Designing a nanobody against a Burkholderia metal ABC transporter ATPase

The target sequence, from a Burkholderia metal ABC transporter ATPase and possibly just one domain of it, was: MGIWMQIAYFGFAGSTQLEAEASIHLMSLEQFSTHLAGCHLAIEAMDASTRQPRYDVRLDLIMRNGEFRPVPHMTGADPMDALERAFDLAERQLATTAGTGTHENRR

The starting nanobody was: DVQLQASGGGSVQAGGSLRLSCVASQNINPNKPSGWYRQVPGSQRERVALIAGDMTAYAGSVEGRFTISRDNAKNSIYLQMNNLKPEDSAVYYCRADLGEYYWGQGTQVTVSS

Here is the predicted structure of the unmutated complex.
Amino acid sequence: MGIWMQIAYFGFAGSTQLEAEASIHLMSLEQFSTHLAGCHLAIEAMDASTRQPRYDVRLDLIMRNGEFRPVPHMTGADPMDALERAFDLAERQLATTAGTGTHENRR
Amino acid sequence: DVQLQASGGGSVQAGGSLRLSCVASQNINPNKPSGWYRQVPGSQRERVALIAGDMTAYAGSVEGRFTISRDNAKNSIYLQMNNLKPEDSAVYYCRADLGEYYWGQGTQVTVSS
Repeated sequence: MGIWMQIAYFGFAGSTQLEAEASIHLMSLEQFSTHLAGCHLAIEAMDASTRQPRYDVRLDLIMRNGEFRPVPHMTGADPMDALERAFDLAERQLATTAGTGTHENRR
Repeated sequence: DVQLQASGGGSVQAGGSLRLSCVASQNINPNKPSGWYRQVPGSQRERVALIAGDMTAYAGSVEGRFTISRDNAKNSIYLQMNNLKPEDSAVYYCRADLGEYYWGQGTQVTVSS
């Protein structure tokens, strides 16, 4: 495995199911292992004052060149769904940069 | 037309077993999450089991009873469901990446007491 992951939980204890799900979704990023070094995954339980707590998922990509690329936050009542959406967006962003001729504004 | 075909559902007594199959029209990307979801009418779809590479993940309610597997030569993913309970009754859908993600049409599982 060429890509590492660090997971942090805020407002709840996490679960082995969340960690297994995160690990399986990390497999979607292995195709980028030549330039992706790892990621930081943070999952936060928000607003415990409601009957349906919401979760915020933050995924920060750490490139092998040291660049830090945050993925936009994903939120929802189901942390597994938000987690899946975060990794899907990360994959699309990495694929777009690598394969689409994404232009840079620098000259 | 149909990119993923799910089958193997049916009616079974509690404690019984069923094996679901999902056959794809072309190769399934083995390094992308593929697997099974289920839905009871009026509720959101729930993840049941996922597979990517050699890794699997299961919903807590099915862990130890269900096993997901993949046969790349047959473009298929399977769900072996053992020790079925009435709460496992649902329409089961497969999902897989064939270049983009597709959903199967669903197969009904009904577990009676």

The site lay mainly on two helical stretches of the target. One offered a hydrophobic patch of Ala20, Ile24 and Met27, covered by the nanobody's CDR2 residues Leu50, Ala52, Met55 and Ala57, while Pro33 of CDR1 rested on target His25. Much of the rest was acidic. Binder Lys32 paired with target Glu91, binder Arg95 with target Glu84, and framework Arg47 with target Glu21, Asp78 and Glu84.

All structures and effects described here came from computation, not experiment. Numbering is sequential along each chain and follows no antibody scheme. Every mutation was made in the binder, on the best design so far, called the parent sequence.

Candidate 1. Asn31→Met with Met55→Lys was predicted to strengthen binding greatly. In CDR1, Asn31 had only grazed target Met27 and Ser28, whereas Met31 lay against target Met27 and Glu30 and shared a main-chain hydrogen bond with Ser28. In CDR2, Lys55 kept the contact with target Met27 but lost those with Met1, Ser23 and Ile24. Binder Pro33 also reached target Ile24, and binder Arg47 lost a hydrogen bond to the target's Met80 backbone. Better seating of CDR1 could explain the gain, but neither mutation was tried alone. Both were carried forward.

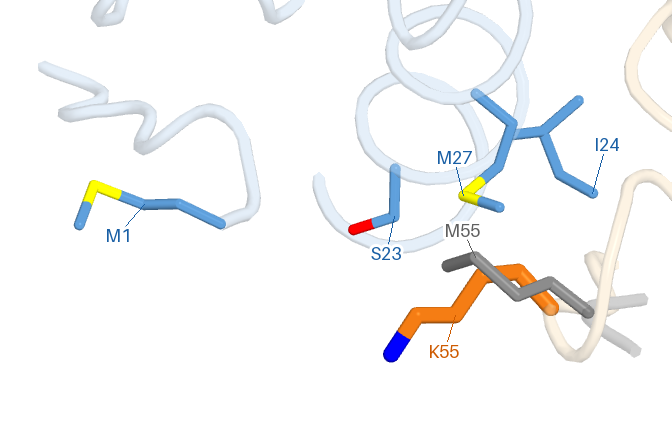
Met55→Lys is shown with target Met1, Ser23, Ile24 and Met27, with the old side chain gray, the new one orange and target residues blue. The close-ups each come from a single predicted structure, whose polar contacts are dashed; the description keeps to bonds found in a majority of the models.

Candidate 2. With Leu50→Tyr, Ile51→Val and Thr56→Ile in place, the binder was predicted to fall far short of the parent sequence. Leu50 had rested on target Ile24, while the other two CDR2 residues had been marginal to the interface. No reliable binding mode emerged, so there were no new contacts to explain the loss.

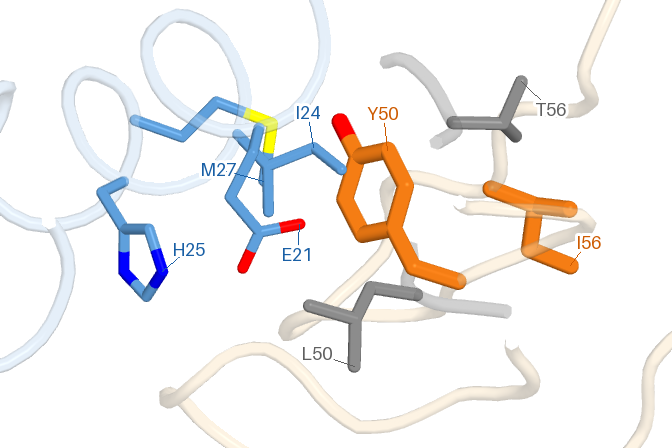
Leu50→Tyr and Thr56→Ile are shown with target Glu21, Ile24, His25 and Met27.

Candidate 3. Given Ala52→Leu, Lys55→Tyr and Tyr58→Trp, the binder was expected to bind much worse. Ala52 had sat against target Ile24 and Met27, and binder Lys55 against the same methionine, while binder Tyr58 just brushed target Gln17. Three larger side chains may have crowded CDR2, though the modelled complex was too uncertain to show it.

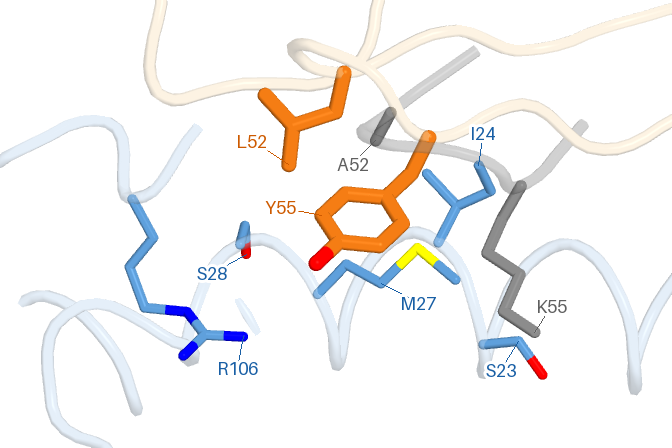
Lys55→Tyr and Ala52→Leu are shown with target Ser23, Ile24, Met27 and Ser28.

Candidate 4. For the Leu50→Lys variant, predicted binding was stronger than that of the parent sequence. Leucine had touched only target Ile24. Lysine kept that contact, lay along target Glu21, formed salt bridges with Glu21 and Glu84, and hydrogen-bonded to His25. It appeared to suit the border between the hydrophobic and acidic surfaces, offering its methylene chain to one and its charged tip to the other. Lys50 joined the parent sequence.

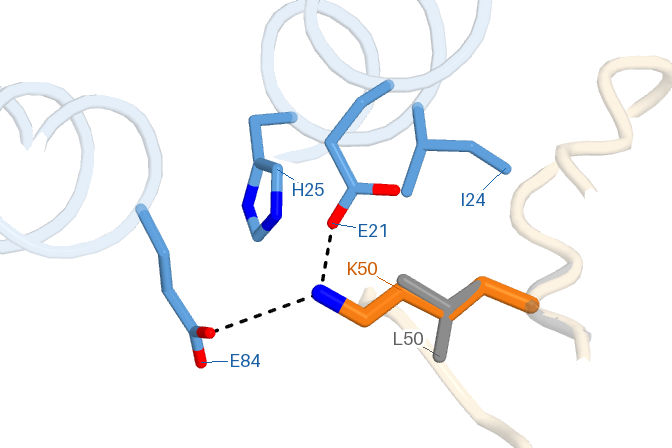
Leu50→Lys is shown with target Glu21, Ile24, His25 and Glu84.

Candidate 5. After Pro33→His, Ala52→Val and Asp54→Ile, binding was predicted to be much poorer. Binder Pro33 had fitted against target Ile24 and His25, and binder Ala52 against target Ile24 and Met27, with Asp54 of CDR2 at the fringe. The candidate could not be placed with confidence. Perhaps the two compact side chains occupied spaces too tight for their replacements.

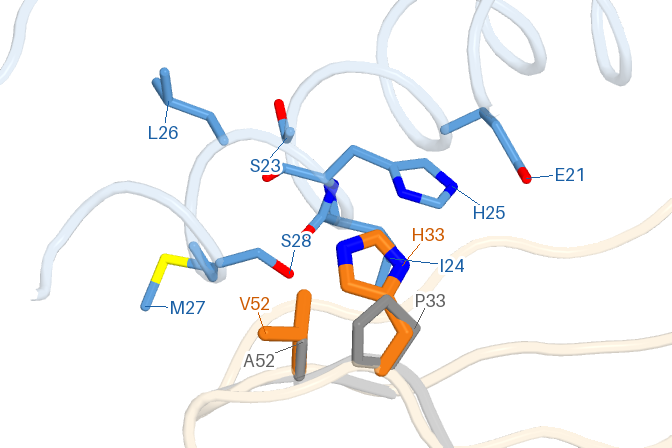
Pro33→His and Ala52→Val are laid onto the parent's pose, with target Ile24, His25, Met27 and their neighbours.

Candidate 6. Pro33→Asn, Lys55→Arg and Arg95→Asn together weakened predicted binding sharply and left the complex ill defined. In the current parent, Lys55 lay across target Ser23, Ile24 and Met27, and arginine at least preserved its charge. The asparagines removed the proline ring from target Ile24 and His25 and the CDR3 charge from target Glu84. Either loss could have mattered.

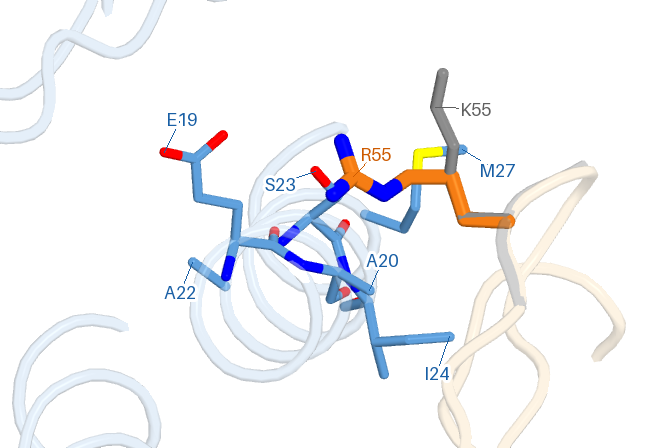
Lys55→Arg is laid onto the parent's pose, with target Ala20, Ser23, Ile24 and Met27.

Candidate 7. With Ala57→Met and Asp97→Asn in place, the binder roughly matched the parent sequence in predicted binding. Met57 stayed on target Ala20 and exchanged Ile24 for Glu21, while position 97 in CDR3 made no lasting contact either way. Binder Met31 gained a backbone hydrogen bond to target Ser28, but binder Lys50 lost its bond to target His25. These trades seemed to cancel, and the parent stood.

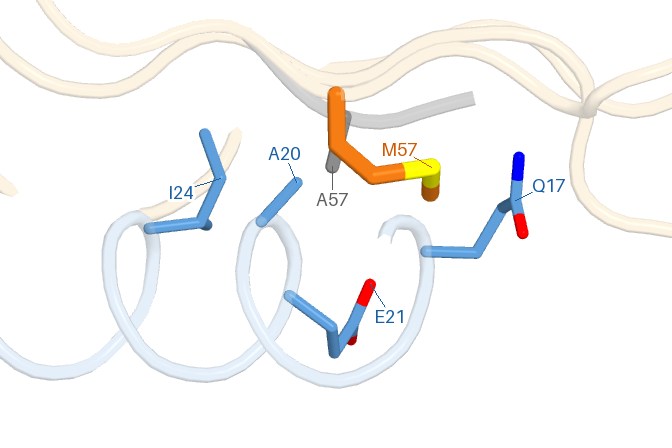
Ala57→Met is shown with target Gln17, Ala20, Glu21 and Ile24.

Candidate 8. Given Lys50→Glu, Lys55→Leu and Arg95→Tyr, the binder was expected to bind far worse. Leucine removed a charge over the hydrophobic patch. The other mutations took away two partners of target Glu84 and put a carboxylate where Lys50 had bridged that residue and target Glu21. Repulsion was a reasonable suspicion, but there was no dependable structure to confirm it.

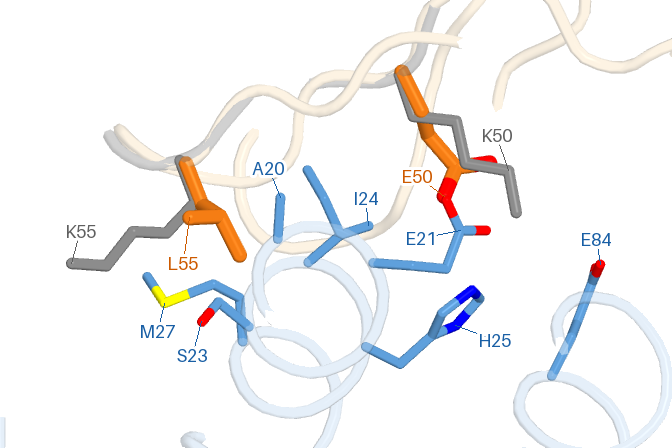
Lys50→Glu and Lys55→Leu are laid onto the parent's pose, with target Glu21, Ile24, Met27 and Glu84.

Candidate 9. For the Lys50→Tyr variant, computed binding was much weaker than that of the parent sequence, and the binder's placement was uncertain. A neutral, rigid ring could not reproduce lysine's salt bridges to target Glu21 and Glu84, and may also have been too bulky. That would fit candidate 2, where tyrosine replaced leucine alongside other changes.

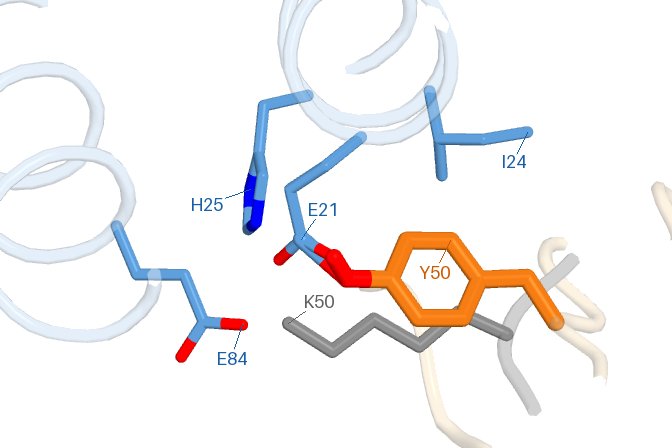
Lys50→Tyr is shown with target Glu21, Ile24, His25 and Glu84.

Candidate 10. After Arg95→Phe, binding was predicted to be much poorer, with no convincing arrangement of the two chains. Arginine had made a salt bridge to target Glu84, to which phenylalanine could offer no charge. This single mutation suggested that losing Arg95 might have been enough to account for candidates 6 and 8.

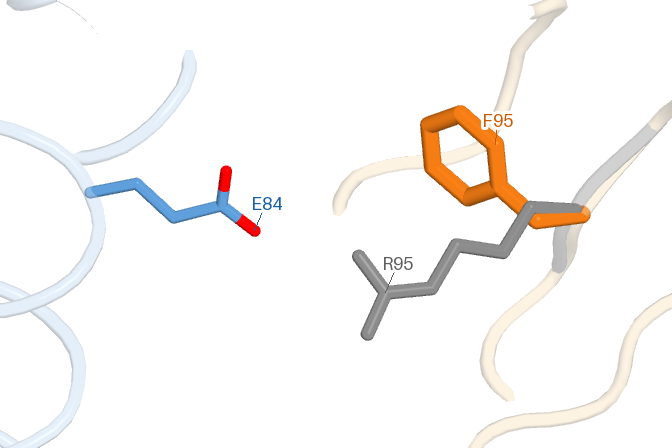
Arg95→Phe is laid onto the parent's pose, with target Glu84.

Candidate 11. Ala57→Met alone left predicted binding essentially unchanged. As in candidate 7, the longer side chain touched target Ala20 and Glu21 where alanine had touched Ala20 and Ile24. There was apparently room for a flexible residue but little to gain from it, and the parent sequence was retained.

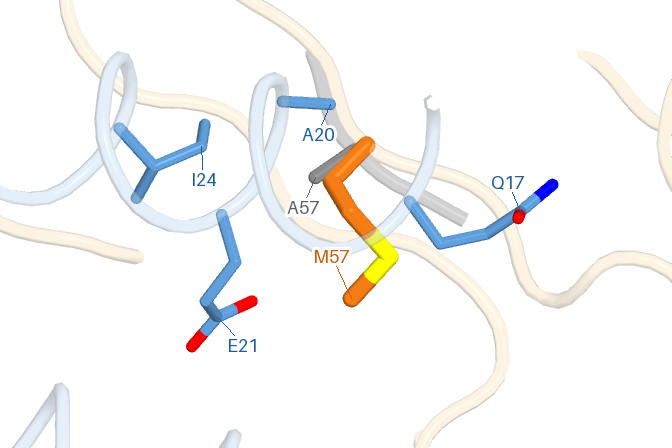
Ala57→Met is shown beside target Gln17, Ala20, Glu21 and Ile24.

Candidate 12. With Lys55→Leu and Ala57→Tyr in place, the binder was predicted to underperform the parent sequence by a wide margin. The original pair had covered target Ala20, Ser23, Ile24 and Met27, and the new contacts could not be established. Tyrosine may have been too stiff where methionine was tolerated, or the loss of lysine may have been responsible.

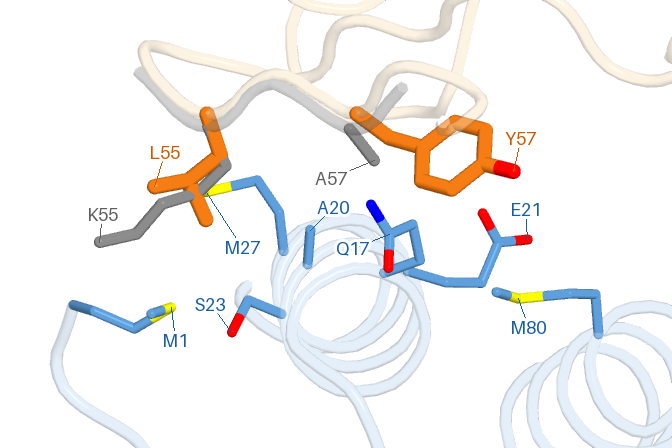
Ala57→Tyr and Lys55→Leu are shown with target Ala20, Glu21, Ser23, Met27 and nearby residues.

Candidate 13. Given Met31→Leu, Lys32→Arg and Lys55→Ile, the binder was expected to bind much worse. Here the complex remained readable. The main-chain hydrogen bond with target Ser28 and the salt bridge with target Glu91 survived, but each new side chain lost some packing: Leu31 with target Glu30, Arg32 with target Glu91, and Ile55 with target Met27. Preserving the polar links thus seemed insufficient, although no one mutation could be blamed.

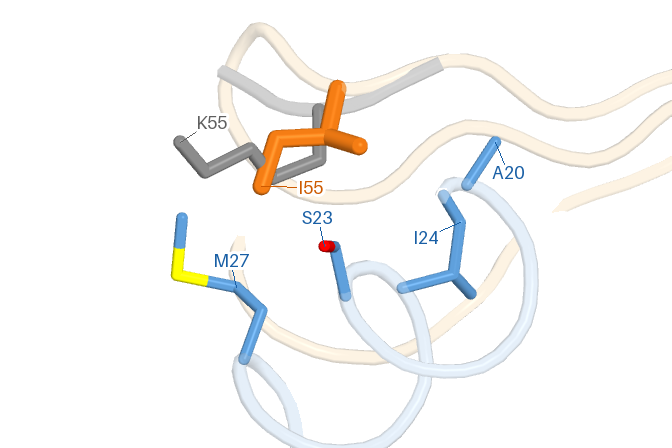
Lys55→Ile is shown with target Ala20, Ser23, Ile24 and Met27.

Candidate 14. For the Lys50→Ile variant, predicted binding was far weaker than that of the parent sequence, and no clear binding mode was found. Isoleucine might have suited target Ile24, but could not replace lysine's polar bonds to target Glu21, His25 and Glu84. Together with leucine, tyrosine and glutamate, it pointed to positive charge as the advantage of Lys50.

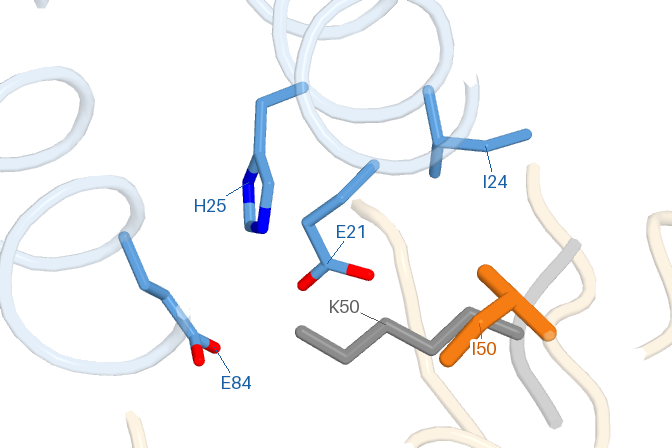
Lys50→Ile is shown with target Glu21, Ile24, His25 and Glu84.

Candidate 15. After Lys32→Leu, Ala52→Ile and Asp54→Trp, binding was computed to be far poorer. Leucine removed the CDR1 charge that had paired with target Glu91, while the CDR2 mutations added bulk near target Ile24 and Met27. The geometry was unresolved, and lost charge and crowding were both plausible causes.

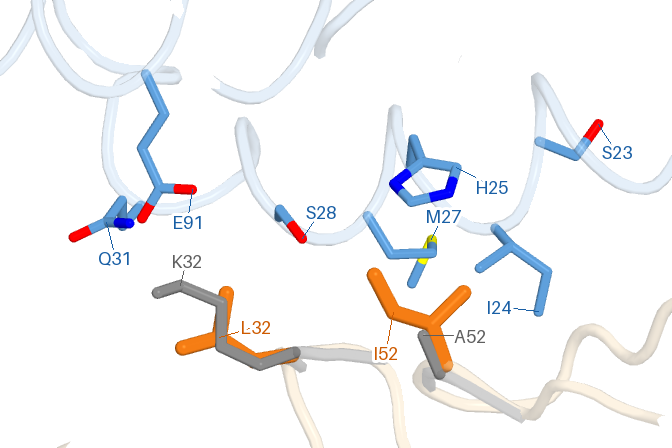
Lys32→Leu and Ala52→Ile are laid onto the parent's pose, with target Ile24, Met27, Ser28 and Glu91.

Candidate 16. Asn29→Pro, Ala57→Met and Asp97→Asn together strengthened predicted binding. Position 29 made no stable contact before or after, Met57 touched only target Ala20, and binder Asn97 now grazed target Asp88. The main new contacts came from Tyr101 in CDR3, which settled against target Glu84 and Asp88 and hydrogen-bonded to the latter. Meanwhile binder Lys32 lost its packing with target Ser28 and Glu91, though not its salt bridge, and binder Glu63 lost a hydrogen bond to target Gln17. Only Pro29 distinguished this candidate from candidate 7, so it made the difference in this background. It may have stiffened CDR1, but the contacts did not reveal how it acted. All three mutations were carried forward.

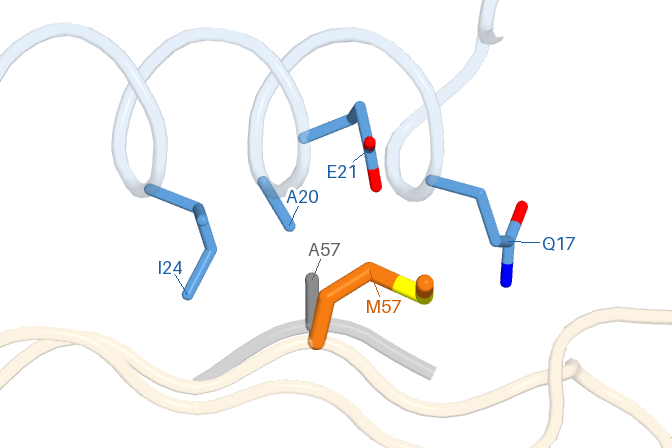
Ala57→Met is shown near target Gln17, Ala20, Glu21 and Ile24.

Candidate 17. With Ala52→Val, Asp54→Glu and Arg95→Ser in place, the binder fell far below the new parent sequence in predicted binding and had no well-defined position. Serine could not maintain the salt bridge to target Glu84, a likely cause in view of candidate 10. Valine's branching against target Ile24 and Met27, or the longer acid near that methionine, could also have contributed.

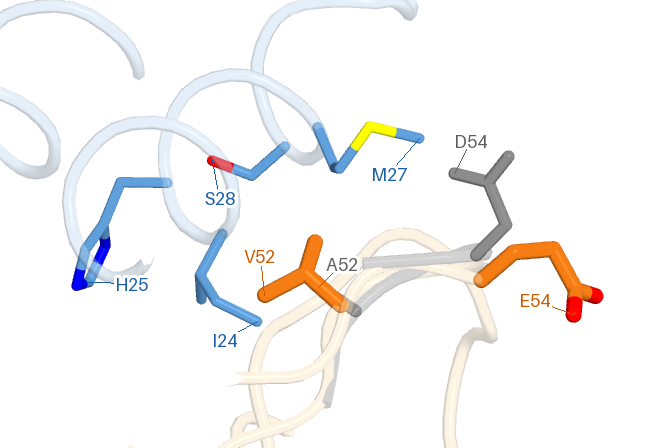
Ala52→Val and Asp54→Glu are laid onto the parent's pose, with target Ile24, His25, Met27 and Ser28.

Candidate 18. Given Lys55→Asn, Arg95→Tyr and Tyr101→Ile, the binder was expected to bind far worse. The mutations shortened the side chain covering target Ser23, Ile24 and Met27, removed a charge facing target Glu84, and took away the hydroxyl bonded to target Asp88. No trustworthy complex resulted, and their effects could not be separated.

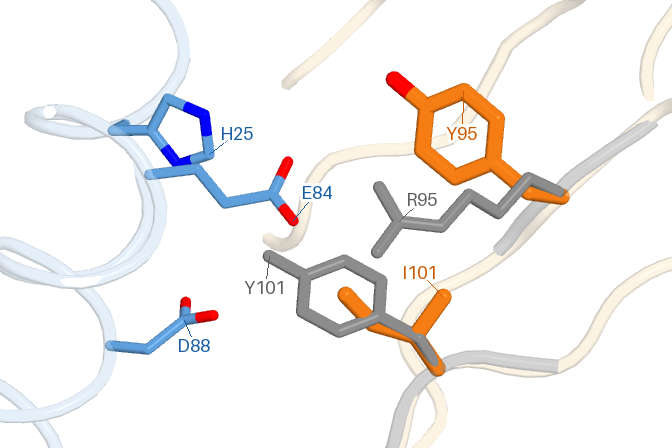
Tyr101→Ile and Arg95→Tyr are laid onto the parent's pose, with target His25, Glu84 and Asp88.

Candidate 19. For the Lys55→Asp variant, predicted binding was much weaker than that of the parent sequence, with the binding mode in doubt. Lysine had stretched across target Ser23, Ile24 and Met27 without forming a salt bridge. Aspartate was probably too short and polar to cover that surface, and its charge may have been unwelcome near an acidic site.

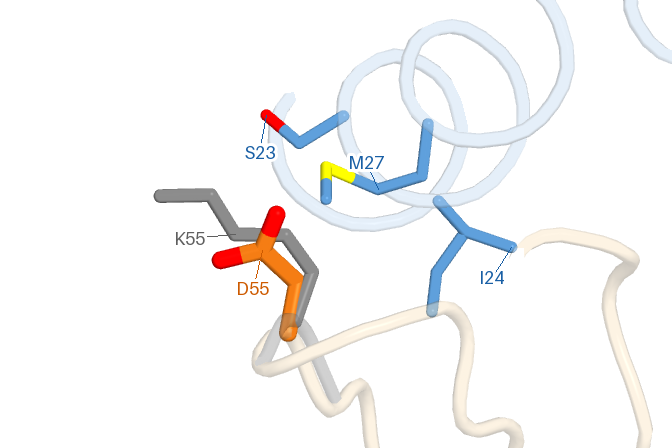
Lys55→Asp is laid onto the parent's pose, with target Ser23, Ile24 and Met27.

The best design was candidate 16, which had a confidently modelled interface and was predicted to bind far better than the starting nanobody. It carried Asn29→Pro, Asn31→Met, Leu50→Lys, Met55→Lys, Ala57→Met and Asp97→Asn.

Its sequence was: DVQLQASGGGSVQAGGSLRLSCVASQNIPPMKPSGWYRQVPGSQRERVAKIAGDKTMYAGSVEGRFTISRDNAKNSIYLQMNNLKPEDSAVYYCRANLGEYYWGQGTQVTVSS

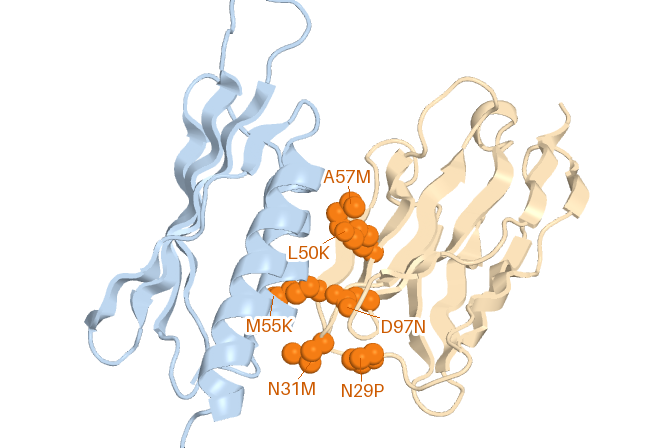
The whole final complex is shown with the target pale blue, the binder pale orange and the side chains that differ from the start as orange spheres.

Against this target, the predictions favored a binder that covered the patch around target Ile24 and Met27 while supplying positive charges to the neighbouring acids. Single mutations made the clearest case for binder Lys50, bridging target Glu21 and Glu84, and binder Arg95, also paired with Glu84. Binder Lys32 and Arg47 added salt bridges to target Glu91 and Asp78, respectively, though neither was tested alone.

Around the patch, the favored binder had long, flexible side chains at Met31 and Lys55 and compact ones at Pro33 and Ala52, with most of that evidence coming from combined mutations. Position 57 accepted alanine or methionine. Pro29 helped in the company of Met57 and Asn97, and in that design Tyr101 offered a ring and a hydrogen bond to target Asp88.

The predictions argued against neutral replacements for binder Lys50 or Arg95, and against acids at position 55 and probably 50. More tentatively, they disfavored extra bulk at position 52. Making the binder more hydrophobic was no general route to better predicted binding, since even beside target Ile24 the preferred side chain at position 50 was one that could both pack and carry a charge.